Engineer: What is the target, what is the starting design, and how does one sit on the other?

Analyst: The target is the RNA polymerase sigma factor SigS from Flavobacteriaceae, possibly just one domain of it. The design is a 64-residue minibinder with two helices, and the prediction cannot place it reliably on the target. All structures and binding effects here are computed rather than measured, so they may be mistaken.

Engineer: For reference, the target sequence is: MYSINNPLKLKANKTYRLTTKEYKVLFDTHHVSLCLFCNRYLNDIEMARDVVQEIFIKVWNQKTVFKSQNTVKSYLYTAVKNRALDVLKSKRYKSKCDLSVEAIQSMETDSFFSTELVLQETARLVDHAVDTLPLRCKKIIKLSLLGYKNGEIANELEITLNTVKAQKKIAYRKLRFQLREHIALVAHIFLP

The starting binder is: SDDEELERAERSFRAVLERKRERLERAEENGDDSVEEIREEIEDVEVVILLFFSRIFRRRKRNS

Structure prediction before any mutation:
């Protein structure tokens, strides 16, 4: 794995092209965040991964020229957003999807470049998955999400500490299975 | 602040995952029977990370 201490060297020139090493650093740095960003539009993580991969392949094949590292990031997010919107417009056209022209137009003007939106998407997916848990698992996880420690959960639900721990293990196994694709993406963001 | 709490949590989670991934690498090289247990520990930490950041996001929304 390339060191994150060596940022991309982009020349402020007419024809700077990414080296293989710079391309790999770019991918490792942005891939997961771009997938989560793309998924905000598509609500389909496999399609989001395909879109992001398509953009990276295009950058490599076309030897896209960049002025700076900030220009690279802006280019990638814009390209992914535009491609995601194209996918939505095609899906809407062929499949009568639920999104209106006005909703898609609003998405086109929306600016997204922050960790906040990644966290928002993560919270949405976690909420959905938690809602599918068996009742006791769900109650325990919801209290944990409110900041309750295991002992406090045991007291609140009038169960033993060992029962809380066992139910958390069951809940984690179920959540891991449901969120497996997203877990890989989010863990990559926080441990590059 | 919330930003400082997030940074501390990120450092702590990164340290925990890094140590467990090093243990996993050594266990795989040595053919240790504990390989699968270590993998499960890593996956559990990853779930805890998701739950933590989901909680922080919800708290920020209530306060904003």
């Amino acid at each position: 794995m390339y060191s994150i201490n060596n940022p991309l060297k982009l020349k402020a020139n007419k024809t700077y092209r990414l080296t293989t090493k710079e391309y790999k650093v770019l991918f490792d740095t942005h891939h997961v965040s771009l997938c989560l960003f793309c998924n905000r539009y598509l609500n389909d993580i496999e399609m989001a991964r395909d879109v992001v991969q398509e953009i990276f392949i295009k950058v490599w094949n076309q030897k896209t020229v960049f002025k700076s590292q900030n220009t690279v990031k802006s280019y990638l997010y814009t390209a992914v957003k535009n491609r995601a919107l194209d996918v939505l417009k095609s899906k809407r056209y062929k499949s009568k999807c639920d999104l209106s022209v006005e909703a898609i137009q609003s998405m086109e003007t929306d600016s997204f470049f922050s960790t906040e939106l990644v966290l928002q998407e993560t919270a949405r997916l976690v909420d959905h998955a938690v809602d599918t848990l068996p009742l006791r698992c769900k109650k325990i996880i919801k209290l944990s999400l409110l900041g309750y420690k295991n002992g406090e959960i045991a007291n609140e639900l009038e169960i033993t500490l060992n029962t809380v721990k066992a139910q958390k293990k069951i809940a984690y196994r179920k959540l891991r299975f449901q969120l497996r694709e997203h877990i890989a993406l989010v863990a990559h963001i926080f441990l590059p | 602040s919330d930003d400082e709490e997030l940074e501390r949590a990120e450092r702590s989670f990164r340290a925990v995952l890094e140590r467990k991934r090093e243990r996993l690498e050594r266990a795989e090289e040595n053919g240790d029977d504990s390989v699968e247990e270590i993998r499960e520990e890593i996956e559990d930490v990853e779930v805890v990370i998701l739950l933590f950041f989901s909680r922080i996001f919800r708290r920020r929304k209530r306060n904003s």

What happens with V47Q+L51E+F53L, all in the binder's second helix?

Analyst: The combination is expected to hurt. Neither design settles into a dependable position, so there are no contacts to compare. The variant trades two hydrophobic side chains for polar ones and shrinks an aromatic one, which may leave less surface to bury, but no single replacement can be blamed.

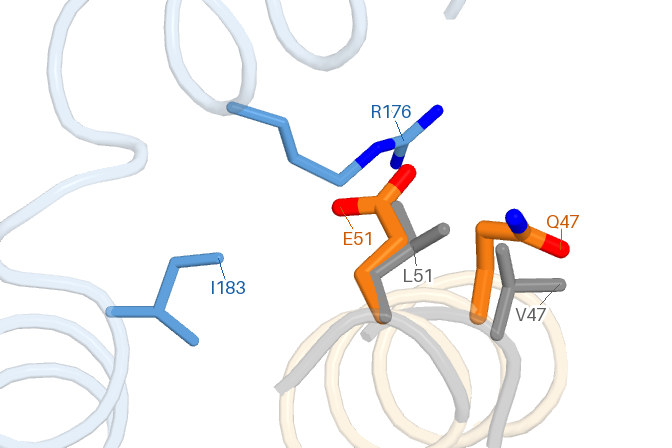
Binder replacements V47Q and L51E near target R176 and I183, with the designs superimposed, old side chains in gray, new ones in orange and target residues in blue. The close-ups each come from a single predicted structure, whose polar contacts are dashed; some don't hold up in repeat predictions, and the text doesn't count them.

Engineer: What about F57Y, farther along that helix?

Analyst: It is expected to make no real difference. Tyrosine keeps the aromatic ring and adds a hydroxyl, and the binder's placement is uncertain either way. The starting design remains the running best.

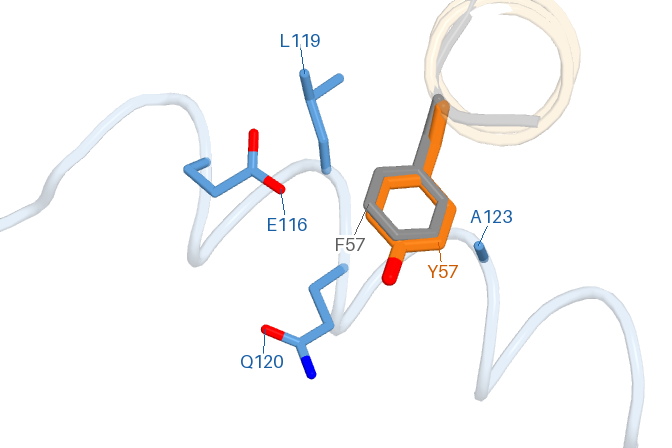
Binder F57Y with target E116, L119, Q120 and A123, the designs superimposed.

Engineer: And D44N, also in the second helix?

Analyst: That is expected to hurt, so it is not kept. Asparagine has roughly the shape of aspartate without the negative charge. The charge may matter, but with neither design reliably docked, contacts cannot tell us why.

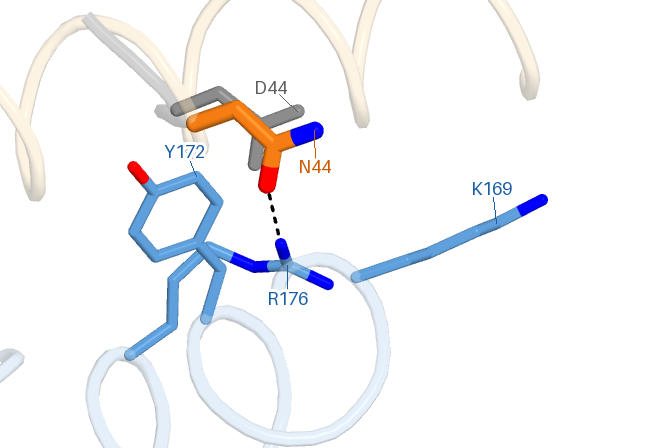
Binder D44N with target K169, Y172 and R176.

Engineer: What does E46L do on the same helix?

Analyst: It is expected to help greatly. The binder now takes up a definite position, with L46 resting against target I183, V186 and A187. That helical patch is nonpolar, so leucine can plausibly be buried there, whereas glutamate would pay a price for leaving water. This variant becomes the running best.

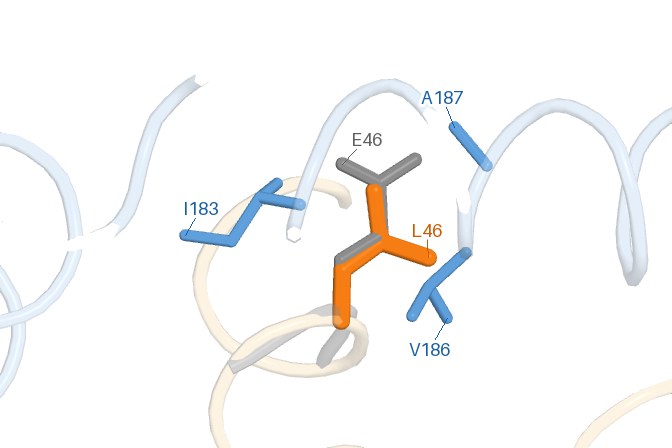
Binder E46L with target I183, V186 and A187, the designs superimposed.

Engineer: One turn along, how does L50H fare?

Analyst: On this design it is expected to hurt badly. Binder L50 nestles among target L179, H182, I183 and V186, and with histidine the prediction no longer finds a trustworthy placement. I infer that this arrangement relies on leucine's hydrophobic contact and does not accommodate a polar ring as the only change. L50 stays.

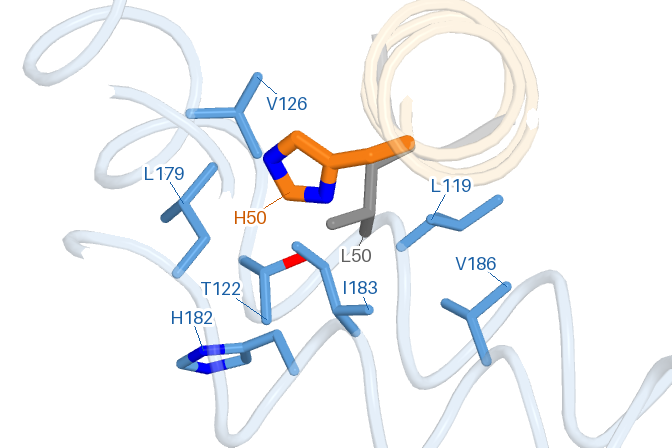
Binder L50H with target residues including L179, H182, I183 and V186, the designs superimposed.

Engineer: What does F57Y do now that L46 is present?

Analyst: The expected effect is again about neutral. Binder F57 lies against target E116, L119 and Q120. Tyrosine keeps those neighbors and reaches A123, while binder L6 loses touch with target F112. This partly polar surface seems to accept either ring, and the running best is unchanged.

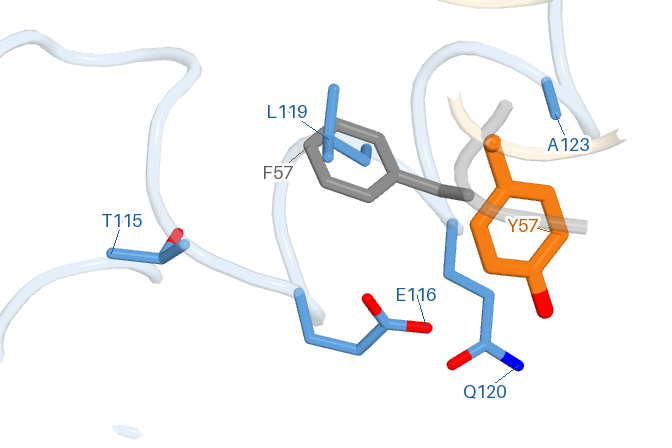
Binder F57Y with target T115, E116, L119, Q120 and A123.

Engineer: Over on the first helix, what about F13D?

Analyst: Expect it to hurt a great deal. Binder F13 leans on target F190, and with aspartate the whole placement becomes uncertain. A short, charged side chain is a poor substitute in an aromatic contact, and it might also unsettle the binder's own fold. F13 is retained.

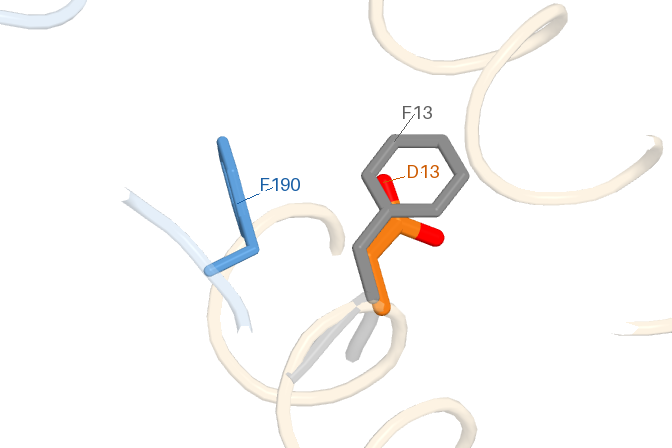
Binder F13D with target F190, the designs superimposed.

Engineer: How does R21Q+E40R+L50V compare with the running best?

Analyst: Together they are expected to hurt. In the first helix, binder R21 lies against target L191 and hydrogen bonds to the backbone of P192, whereas glutamine only grazes L191. In the second, E40 brushes target K169 and R176, and arginine there puts a positive charge beside R176. V50 keeps target H182 and V186 but loses L179 and I183.

Elsewhere, binder L51 gains contact with target V126, and binder R55 loses a hydrogen bond to the backbone of target L145. Any of the replacements could contribute to the setback, and none is carried forward.

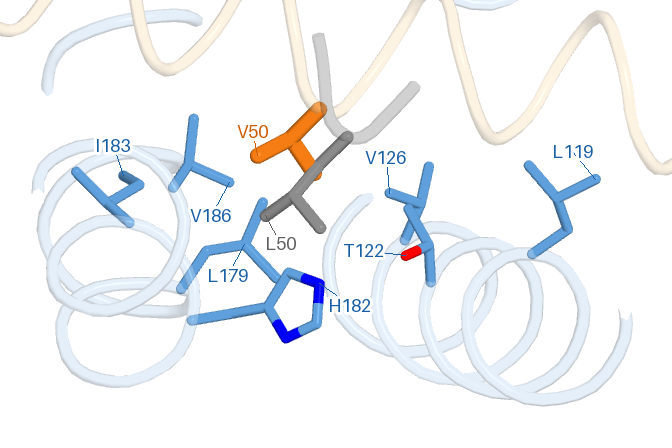
Binder L50V with target residues including L179, H182, I183 and V186.

Engineer: What about E40I by itself?

Analyst: This one is expected to help, and it joins L46 in the running best. The contacts do not explain the gain: glutamate only skims target K169 and R176, and isoleucine only skims R176. The effect could be indirect, through the binder's own helix.

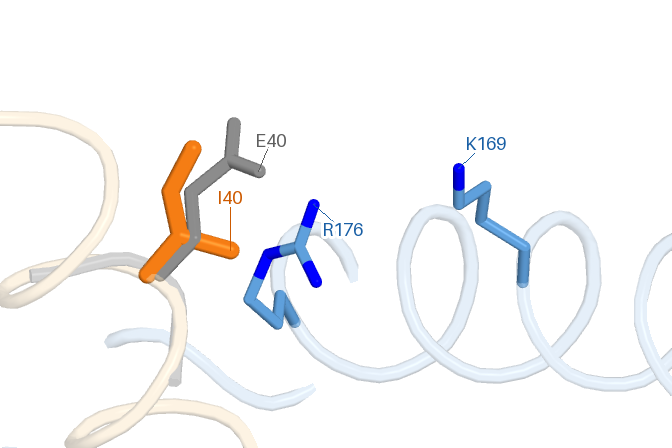
Binder E40I with target K169 and R176.

Engineer: What comes of V48D+L50H+F53W, in the middle of the second helix?

Analyst: The set is expected to help substantially, and all three replacements enter the running best. The binder shifts on the target. Where V48 simply rests against target Y172, D48 hydrogen bonds to it. H50 keeps leucine's neighbors, adds target T122 and forms a hydrogen bond with H182. F53 contacts only target L119, but the larger W53 spreads across V32, L36, L119, T122, V186 and F190, a mostly hydrophobic pocket.

With the shift, binder E7 meets target T29 and binder L51 meets Y172. Binder E10 leaves target F190, and binder V47 leaves I183.

Engineer: How does that square with L50H alone?

Analyst: The surroundings differ. Perhaps the shifted position lets histidine satisfy its polar ring with a hydrogen bond. Tryptophan's broad contact is suggestive too, but the credit belongs to the combination. A replacement that is costly alone can be part of a favorable set.

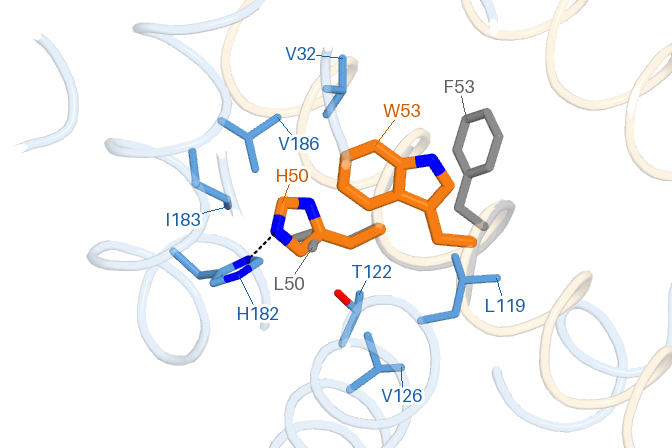
Binder L50H and F53W with target V32, L119, T122, V126, H182, I183 and V186, the designs superimposed.

Engineer: From there, what does H50F do?

Analyst: It is expected to hurt, so H50 stays. Phenylalanine still contacts target T122, H182, I183 and V186, but exchanges L179 for V126 and cannot make the hydrogen bond to H182. Binder L51 also picks up V126, while binder E7 loses target T29. In this arrangement, histidine's size and polar contact seem to be worth more than extra hydrophobicity.

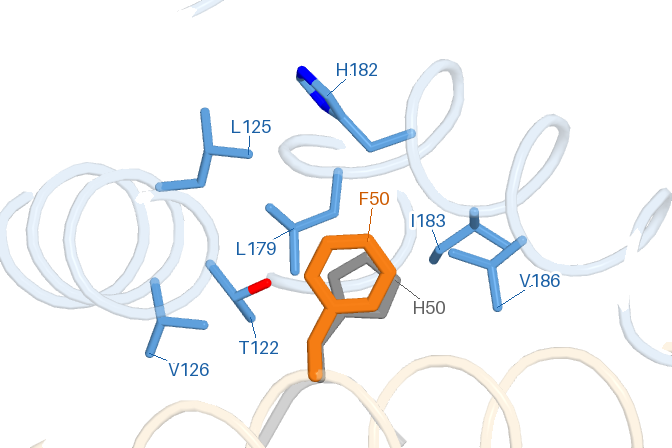
Binder H50F with target residues including T122, V126, L179, H182, I183 and V186.

Engineer: And V47R?

Analyst: Arginine there is expected to hurt severely. Binder V47 tucks against target Y172, L175 and R176, and the variant has no reliable docking position. A long, charged side chain probably fits poorly in that space, particularly beside another arginine. Valine remains.

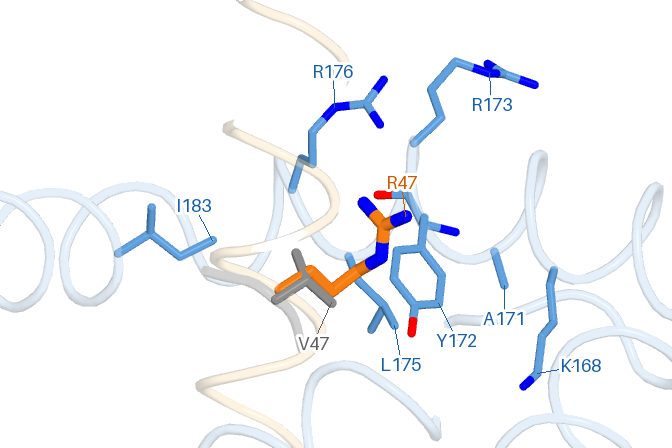
Binder V47R with target residues including Y172, L175 and R176, the designs superimposed.

Engineer: What is the effect of D44K?

Analyst: The reversal of charge is expected to hurt, and it is dropped. Binder D44 sits against target Y172 and forms a salt bridge with R176, while lysine makes only glancing contact with either. Binder E10 regains target F190, but binder E7 loses T29 and W53 loses L36. Together with D44N, this suggests that the position benefits from a negative charge.

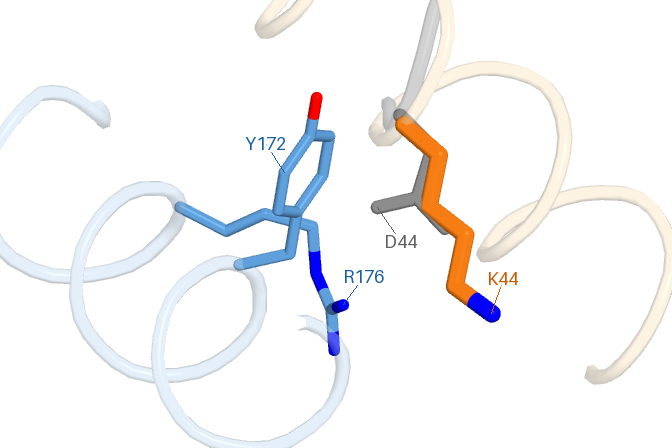
Binder D44K with target Y172 and R176, the designs superimposed.

Engineer: How about E7H, near the start of the first helix?

Analyst: It is expected neither to help nor to hurt appreciably. Binder E7 touches target V25 and T29 but lies near the like-charged D28. Histidine contacts D28 instead, and binder R14 gains a hydrogen bond to the backbone of target F190. Gains and losses may cancel, and the running best keeps E7.

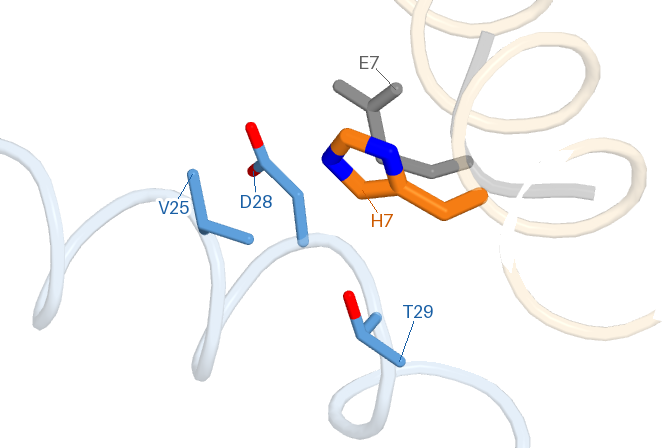
Binder E7H with target V25, D28 and T29.

Engineer: What happens with I40E+I49V+F57Y?

Analyst: Little net change is expected, so the running best stands. Restored E40 makes fuller contact with target R176 than isoleucine does. Shortening binder I49 to valine weakens its contact with target F190. Y57 adds target E116 to the ring's neighbors L119, Q120 and A123. Opposing effects could be hidden here, or the advantage of I40 may have faded since the binder shifted.

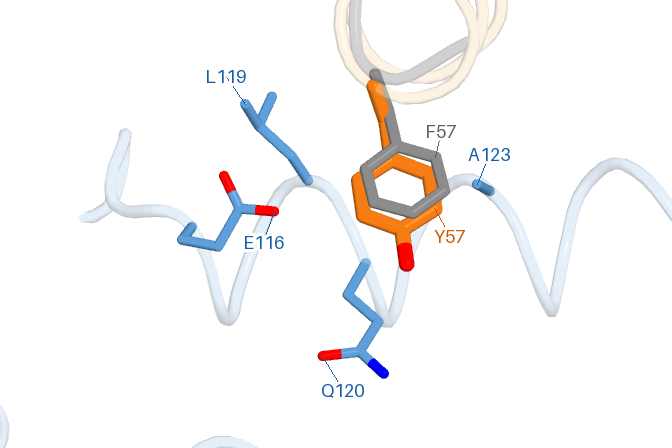
Binder F57Y with target E116, L119, Q120 and A123.

Engineer: What about V47D?

Analyst: It is expected to hurt heavily and is not adopted. Valine's contacts with target Y172, L175 and R176 give way to an uncertain placement, even though aspartate could in principle pair with R176. Since both charges fare so poorly, the likelier lesson is that this site needs a nonpolar side chain.

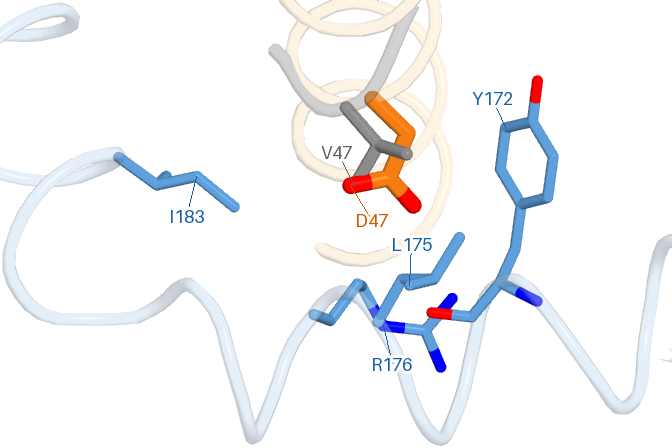
Binder V47D with target Y172, L175, R176 and I183, the designs superimposed.

Engineer: And R21W, in the first helix?

Analyst: The expected result is essentially unchanged. Tryptophan lies against target L191 and P192 but gives up arginine's hydrogen bond to the P192 backbone, and binder L17 loses L191. The target's tail seems to accept either kind of contact. R21 stays.

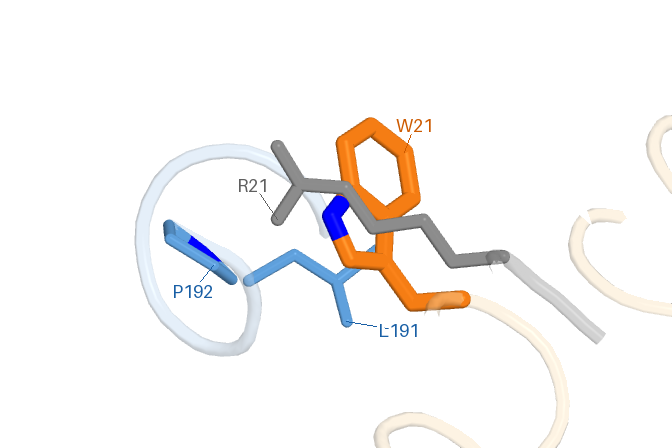
Binder R21W with target L191 and P192.

Engineer: Which design comes out best overall?

Analyst: The one carrying E40I+E46L+V48D+L50H+F53W. It is predicted to be far better than the start, with a confidently modelled interface. Its sequence is: SDDEELERAERSFRAVLERKRERLERAEENGDDSVEEIRIEIEDVLVDIHLFWSRIFRRRKRNS

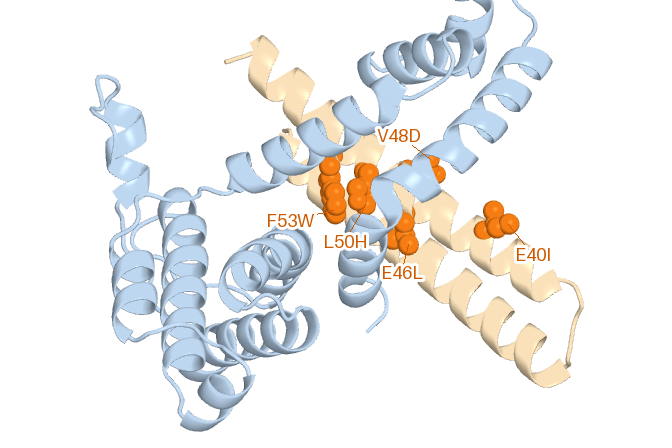
The whole final complex, with the target in pale blue, the binder in pale orange and side chains that differ from the start as orange spheres.

Engineer: So what does this target want from a binder?

Analyst: The predictions favor a helix with a mostly hydrophobic center and well-placed polar contacts around it. Binder position 46 needs a nonpolar side chain such as leucine against target I183, V186 and A187, and position 47 a compact nonpolar one beside Y172, L175 and R176. Binder W53 in the hydrophobic pocket, H50 bonding to target H182 and D48 bonding to target Y172 are favored as a set.

Around that center, the predictions favor an acid at binder position 44 facing target R176, which also pairs with binder E43. The modelled interface has further salt bridges from binder R58 to target D127 and from binder R60 to target E116, though neither is tested by a replacement. The first helix covers target F190 and L191 through R14, L17 and R21. Binder positions 7, 21 and 57 tolerate the alternatives tried individually.

The predictions argue against either charge at binder position 47, glutamate at 46, and removing or reversing the charge at 44. They also disfavor aspartate at 13, histidine at 50 without its accompanying replacements, and phenylalanine at 50 once that set is in place.